# Mutations in a minibinder against SecD

The target is preprotein translocase subunit SecD from Pseudomonadota, possibly a single domain of it.

Target sequence: MKANELLPDHADSREINGVVVRKGTVGAFLINAKVWLDSSSDSTQHQQAERDMVESLPALRALGFLDVFAARDPALQKLIDSV

Starting binder: MTVDEYLEFAQKKVDEIVEKLKNSDDPKEQKKGEKIQGVFNAGFEKIKERMEVKGDSGDKKLEFFMEELLEIIEALDDEDLLELMLIAIGPYNN

Here is the predicted structure of the unmutated complex.
């Protein structure tokens, strides 16, 4: 899931240190994390959630979200740390 | 809105969710409330620490972050919020 799919397609975005951060970025990341960790997700859903999370990491870092929160799941934290 | 105003509203919303869950007769719901409270209280403390170090009443980055966080808290019901927080995130450790 991408940020614009979670919230109405709007010009609600900001540029922070050269990175465009769209409104809904955090919510989309959390939903993708749920899908990525869900054992009932098929491999296509898992891979799409992973790609979308990886694409959002520059924005999450620019926003400061990952300075305040970390992943509870060790595999998810390892994915975050690898990008 | 300022970061202080966002923190006040976010804390109030989290407290409402936590109170509802802790008042449930179901021990699973009570544990959900405790976990949500723990994660958000730790996160809010990190945000307050950042404000104090920067001396920073006008930090637009932090205001935008708080706006995002408040919208997530307001947009999700307590079960979806808990599930996301239990699976996805906890407080940042140094």
């Amino acid at each position: 899931m991408k940020a614009n799919e979670l919230l109405p397609d709007h010009a609600d975005s900001r540029e922070i240190n050269g990175v465009v951060v769209r409104k809904g970025t955090v919510g989309a990341f959390l939903i993708n994390a749920k899908v990525w960790l869900d054992s009932s997700s098929d491999s296509t859903q898992h891979q799409q959630a992973e790609r979308d999370m990886v694409e959002s990491l520059p924005a999450l870092r620019a926003l400061g979200f990952l300075d305040v929160f970390a992943a509870r799941d060790p595999a998810l934290q390892k994915l975050i740390d690898s990008v | 809105m300022t970061v202080d105003e966002y923190l006040e509203f976010a804390q109030k919303k989290v407290d409402e969710i936590v109170e509802k869950l802790k008042n449930s007769d179901d021990p699973k719901e009570q544990k959900k409330g405790e976990k949500i409270q723990g994660v958000f209280n730790a996160g809010f403390e990190k945000i307050k620490e950042r404000m104090e170090v920067k001396g920073d009443s006008g930090d637009k980055k932090l205001e935008f972050f708080m706006e995002e966080l408040l919208e997530i808290i307001e947009a999700l019901d307590d079960e979806d919020l808990l599930e996301l927080m239990l699976i996805a995130i906890g407080p940042y450790n140094n």

All structures and binding outcomes here were computed, and none was checked by experiment.

Design 1. E83N replaced a glutamate in the binder's fourth helix that formed a salt bridge with target Lys34. Predicted affinity was higher, and this became the running best. Asn83 made no lasting target contact, and binder Tyr92 lost its backbone hydrogen bond to target Val68. These losses do not explain the gain, but the salt bridge appeared dispensable.

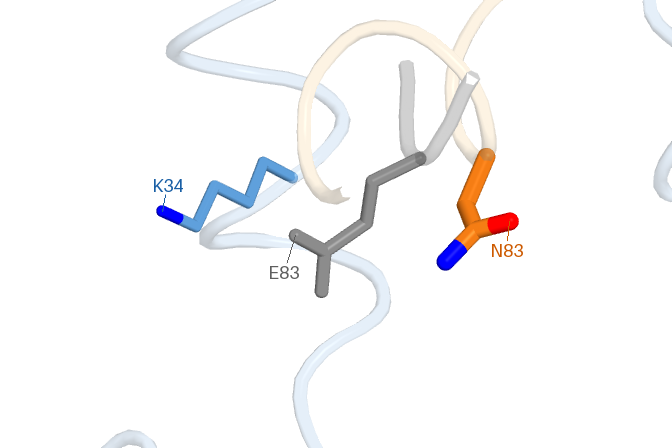
E83N beside target Lys34, with the old side chain gray, the new one orange and target residues blue. These views use one predicted model apiece and draw its polar contacts as dashes; some don't hold up in repeat predictions, and the text doesn't count them.

Design 2. E67P, in the third helix, was paired with I87L, in the fourth. The old residues only grazed target Lys23 and Arg72, respectively. The design ranked far lower than the running best and could not be placed reliably on the target. Proline cannot donate a backbone hydrogen bond and may have distorted the helix, though neither mutation was tested alone.

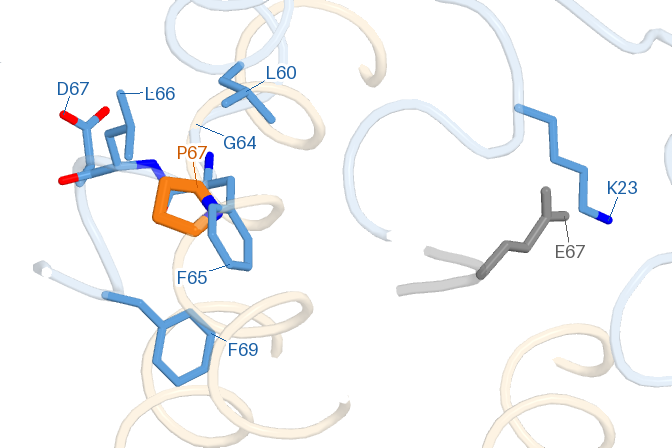
E67P laid onto the earlier pose, near target Lys23, Phe65 and Asp67.

Design 3. Y6H changed a first-helix tyrosine with no regular target contact. E68H changed a glutamate that lay against target Lys23 and Val26 and hydrogen-bonded to the backbone of Gly24 and Val26. Predicted affinity was much lower, and the binding mode was uncertain. Histidine probably could not replace a carboxylate accepting hydrogen bonds at the start of a target helix, although Y6H may also have contributed.

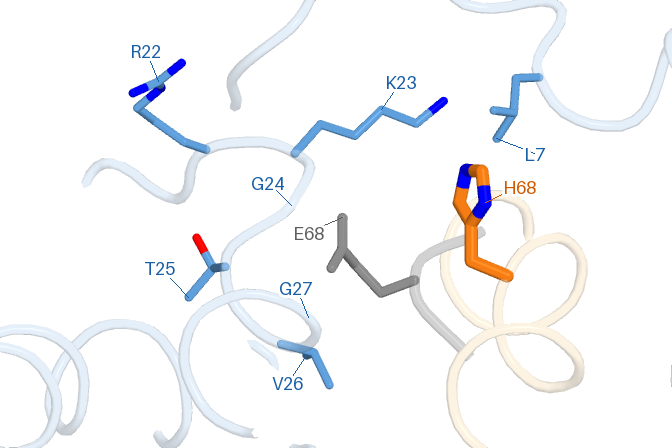
E68H laid onto the earlier pose, near target Lys23, Gly24, Thr25 and Val26.

Design 4. Y6P changed the same noncontacting tyrosine, this time alone. It ranked lower, with no dependable pose. Since both designs that replaced Tyr6 fell back, its ring may support the binder's own fold, and proline could also have disturbed the helix.

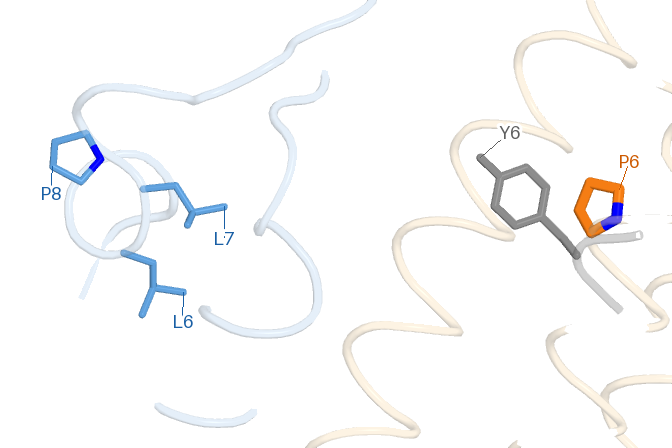
Y6P, shown with target Leu6, Leu7 and Pro8.

Design 5. M1F, I47H and E63Y came together. Of the old residues, only Ile47 in the second helix consistently touched the target, at Val68. The design ranked well below the running best, and its placement was unreliable. A polar ring may have suited this hydrophobic contact poorly, but the other mutations could share the blame.

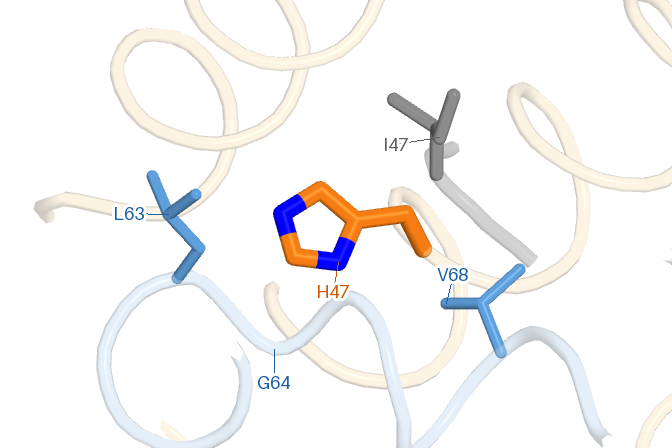
I47H, shown with target Leu63, Gly64 and Val68.

Design 6. K61Q replaced a third-helix lysine that rested against target Ile16. Predicted affinity was essentially unchanged, and the mutation was not kept. Gln61 touched target Ile16 and Leu63 and hydrogen-bonded to the backbone of Ala62, while binder Tyr92 regained its backbone bond to target Val68. The added contacts brought no clear benefit, and the positive charge seemed unnecessary.

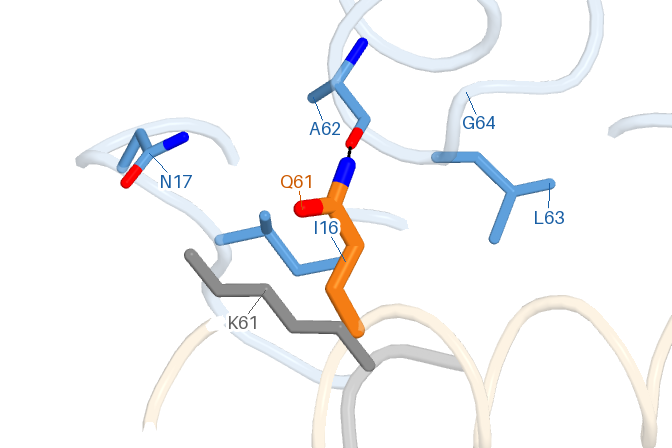
K61Q beside target Ile16, Ala62 and Leu63.

Design 7. A88E changed an alanine at the end of the fourth helix that lightly brushed target Ala70. This single mutation made predicted affinity much lower and left the pose unresolved. A larger, charged side chain probably fitted badly where the binder's backbone approached the target's strand.

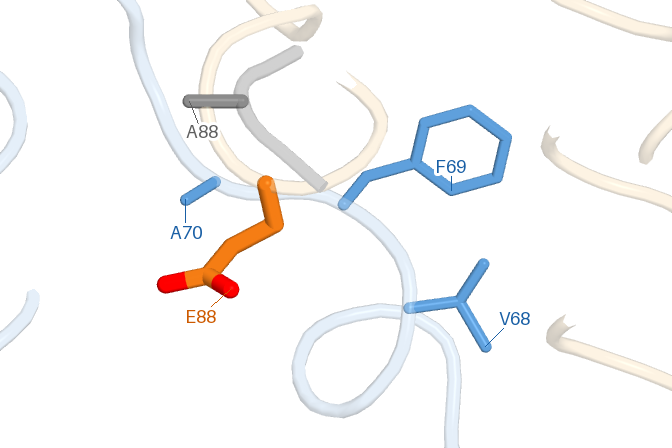
A88E, shown with target Val68, Phe69 and Ala70.

Design 8. M1W and K13M altered the binder's N-terminus and first helix, where neither old residue kept contact with the target. The pair ranked lower, without a trustworthy pose. No lost contact accounts for this, though both mutations may have added exposed hydrophobic surface.

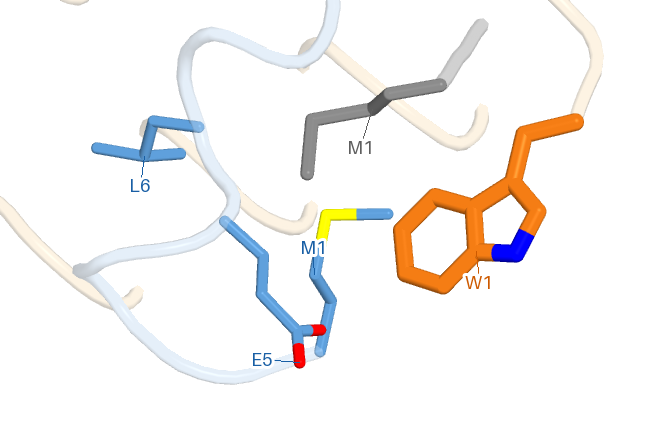
M1W laid onto the earlier pose, with target Met1, Glu5 and Leu6.

Design 9. M85E, in the fourth helix, was combined with N93M, in the C-terminal loop. Neither old residue had a persistent target contact. Predicted affinity was lower and the complex was poorly defined. A charge next to binder Leu84 and its hydrophobic contacts may have been costly, but the contacts do not settle the cause.

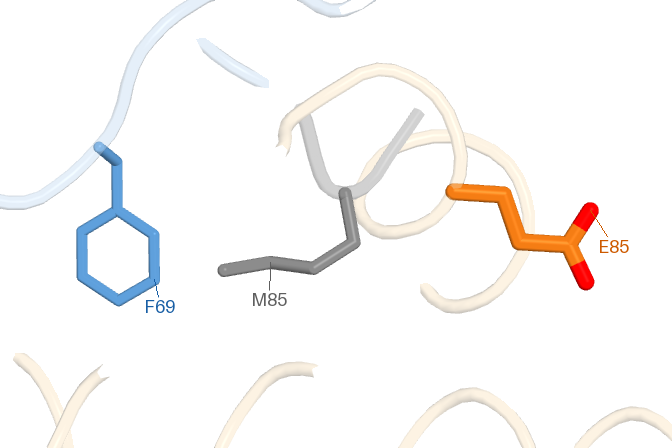
M85E, shown with target Phe69.

Design 10. K61S and F65L shortened two side chains on the third helix. Lys61 had touched target Ile16, and Phe65 had lain against target Leu63, Phe65, Val68 and Phe69. The design ranked higher and became the running best, adding both mutations to E83N. Ser61 still touched Ile16, while Leu65 kept only target Leu63 and Phe65. Smaller side chains may have let the helix settle more comfortably, though neither mutation can be credited alone.

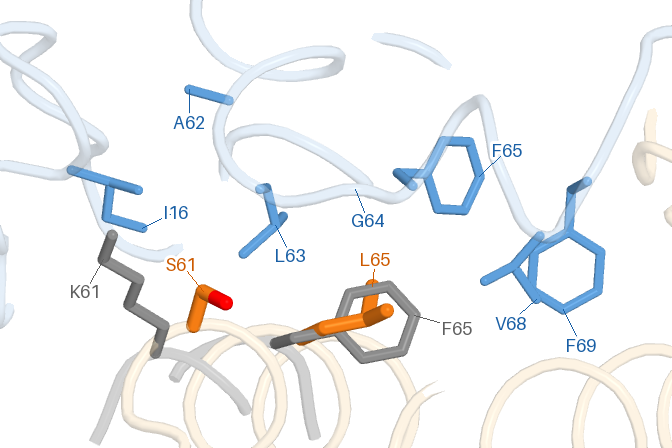
F65L and K61S among target Ile16, Leu63, Phe65, Val68 and Phe69.

Design 11. F64E, L84V and L86F spanned the third and fourth helices. Phe64 had covered target Arg14, Ile16, Val21 and Leu63, Leu84 had leaned on target Lys34, and Leu86 had skimmed target Arg72. Predicted affinity was far lower, with no reliable binding mode. Trading an aromatic ring for a charge on a mostly hydrophobic patch was a plausible cause, but it was not isolated.

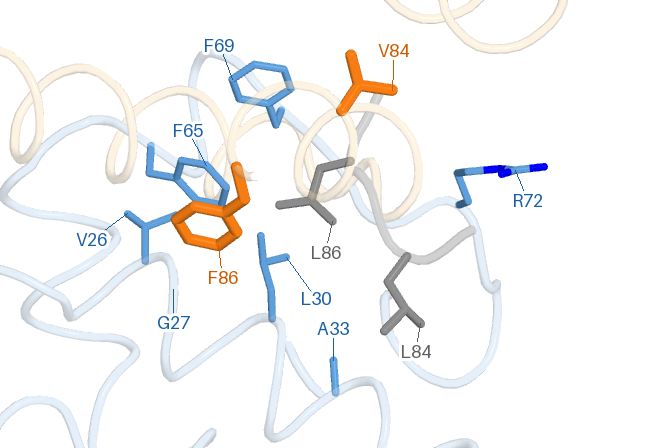
L86F and L84V laid onto the earlier pose, near target Leu30, Ala33 and Arg72.

Design 12. F64H, L69W and I72V all fell on the third helix. Phe64 covered the same patch, Leu69 touched target Phe65 and Phe69, and Ile72 touched target Val26. This combination ranked much lower, and its position on the target was uncertain. Making one hydrophobic contact more polar, another bulkier and a third smaller probably spoiled the helix's fit.

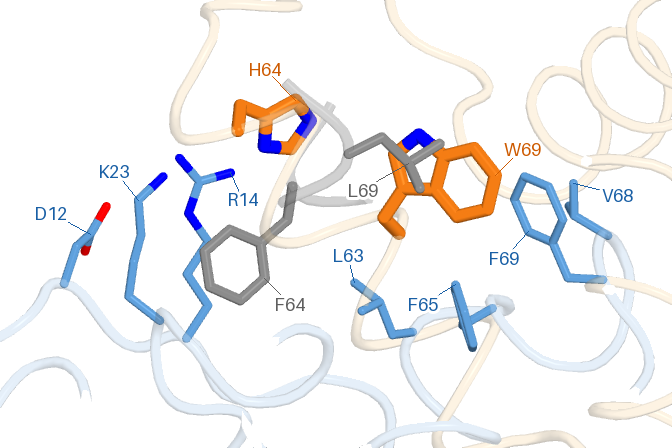
F64H and L69W laid onto the earlier pose, near target Arg14, Leu63, Phe65 and Phe69.

Design 13. K60E, I87L and Y92N were made together. Lys60 and Ile87 had made only glancing contact with target Arg14 and Arg72, respectively, and Tyr92 no longer held a regular contact. Predicted affinity was higher, and all three entered the running best. Asn92 lay along target Asp67 to Ala70, hydrogen-bonded to the backbone of Leu66 and Asp67, and paired its own backbone with Val68. Binder Leu87 reached target Leu37, Phe64 gained target Arg22, and Glu60 grazed target Arg14 and Glu15. Anchoring the tail through a small amide may have helped, although the credit cannot be divided. The result also pointed to E67P as the likelier problem in design 2.

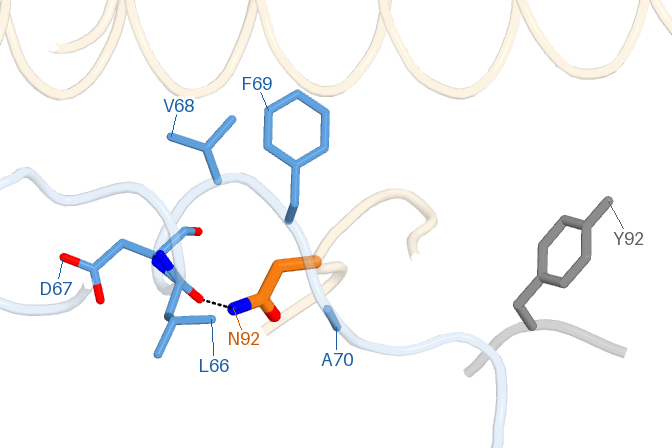
Y92N beside target Leu66, Asp67, Val68, Phe69 and Ala70, with the old binder laid onto the new pose.

Design 14. S61Q changed the serine touching target Ile16, and G90V changed a strand glycine whose backbone hydrogen-bonded to that of target Ala70. The design ranked higher and took over as the running best. Gln61 bonded to the backbone of target Ala62 and touched Leu63, while Val90 kept the backbone pairing and added contacts with target Ala70 and Arg72. Binder Phe64 exchanged target Arg22 for Ile16 and Glu68 gained target Leu63, but Leu87 lost target Leu37 and Asn92 lost its bond to target Asp67. Replacing flexible glycine may have steadied the strand. Gln61 had been neutral in design 6, but could have mattered in this background.

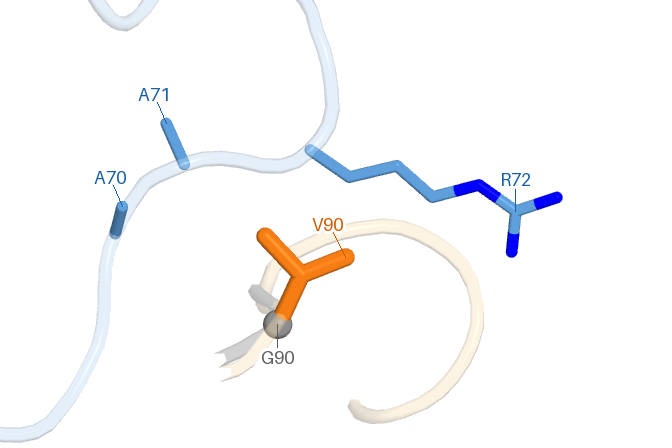
G90V beside target Ala70, Ala71 and Arg72.

Design 15. V90S replaced the valine that paired with target Ala70 and rested against Ala70 and Arg72. The ranking was about level, so Val90 stayed. Ser90 kept the backbone bond without the side-chain contacts, and binder Phe64 and Met85 lost target Ile16 and Leu30, respectively. Backbone pairing therefore seemed to matter more here than valine's hydrophobic surface.

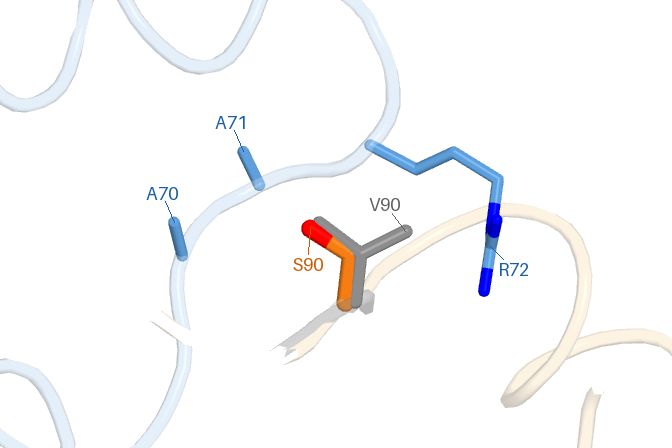
V90S beside target Ala70, Ala71 and Arg72.

Design 16. I89P and P91I swapped two residues in the binder's strand. Ile89 had nestled against target Phe65 and Phe69, while Pro91 had brushed target Val68, Phe69 and Ala70. Predicted affinity was lower, and the swap was dropped. Pro89 only grazed target Val68 and Ala70, and Ile91 made no lasting contact. The fourth helix also changed partners: Leu84 lost target Ile31 and Lys34, Met85 lost Leu30 but gained a backbone hydrogen bond to Arg72, and Leu86 gained Ala33 and Lys34. Losing the isoleucine's fit against the two rings probably contributed.

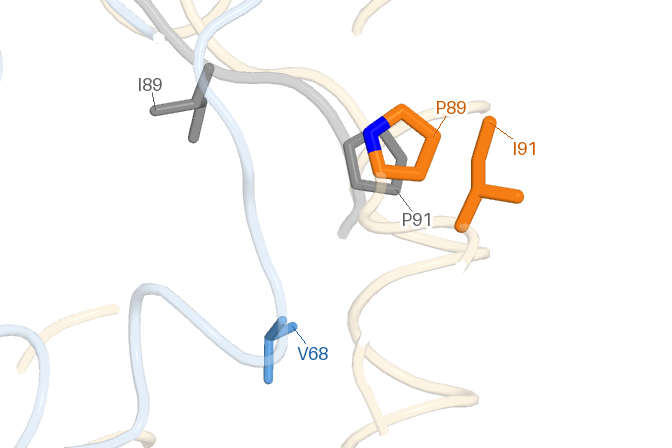
I89P and P91I near target Val68, with the old binder laid onto the new pose.

Design 14 was the best overall. It carried K60E, K61Q, F65L, E83N, I87L, G90V and Y92N, had a confidently predicted interface, and ranked far higher than the starting binder.

Final binder: MTVDEYLEFAQKKVDEIVEKLKNSDDPKEQKKGEKIQGVFNAGFEKIKERMEVKGDSGDEQLEFLMEELLEIIEALDDEDLLNLMLLAIVPNNN

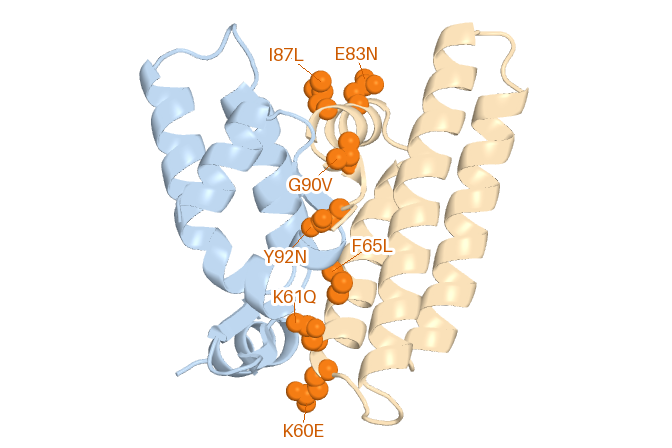
The final complex, with the target pale blue, the binder pale orange and side chains that differ from the start as orange spheres.

The predictions favor hydrophobic side chains of well-matched size over target Leu63, Phe65, Val68 and Phe69, supplied by binder Val39, Ile47, Leu65, Leu69 and Ile89. Beside these, they favor an aromatic Phe64 over target Ile16 and Val21, Ile72 against target Val26, and Leu84 and Met85 against target Leu30. Most of this evidence came from modelled contacts and combined mutations.

The favored polar contacts are largely with the target's backbone. Binder Glu68 met target Gly24 to Val26, Ala88 and Val90 paired with target Arg72 and Ala70, and Asn92 bonded to target Leu66 and Val68. Position 90 accepted valine or serine, and position 61 tolerated several polar residues. Binder Glu67, Glu71 and Arg50 formed salt bridges with target Arg14, Lys23 and Asp67, respectively, while the bridge to target Lys34 was not needed.

The predictions argue against glutamate at binder position 88 and proline at position 6. Less directly, they argue against proline at 67 or 89 and against histidine or charged residues in place of Ile47, Phe64 or Glu68. Added contacts alone did not reliably raise predicted affinity.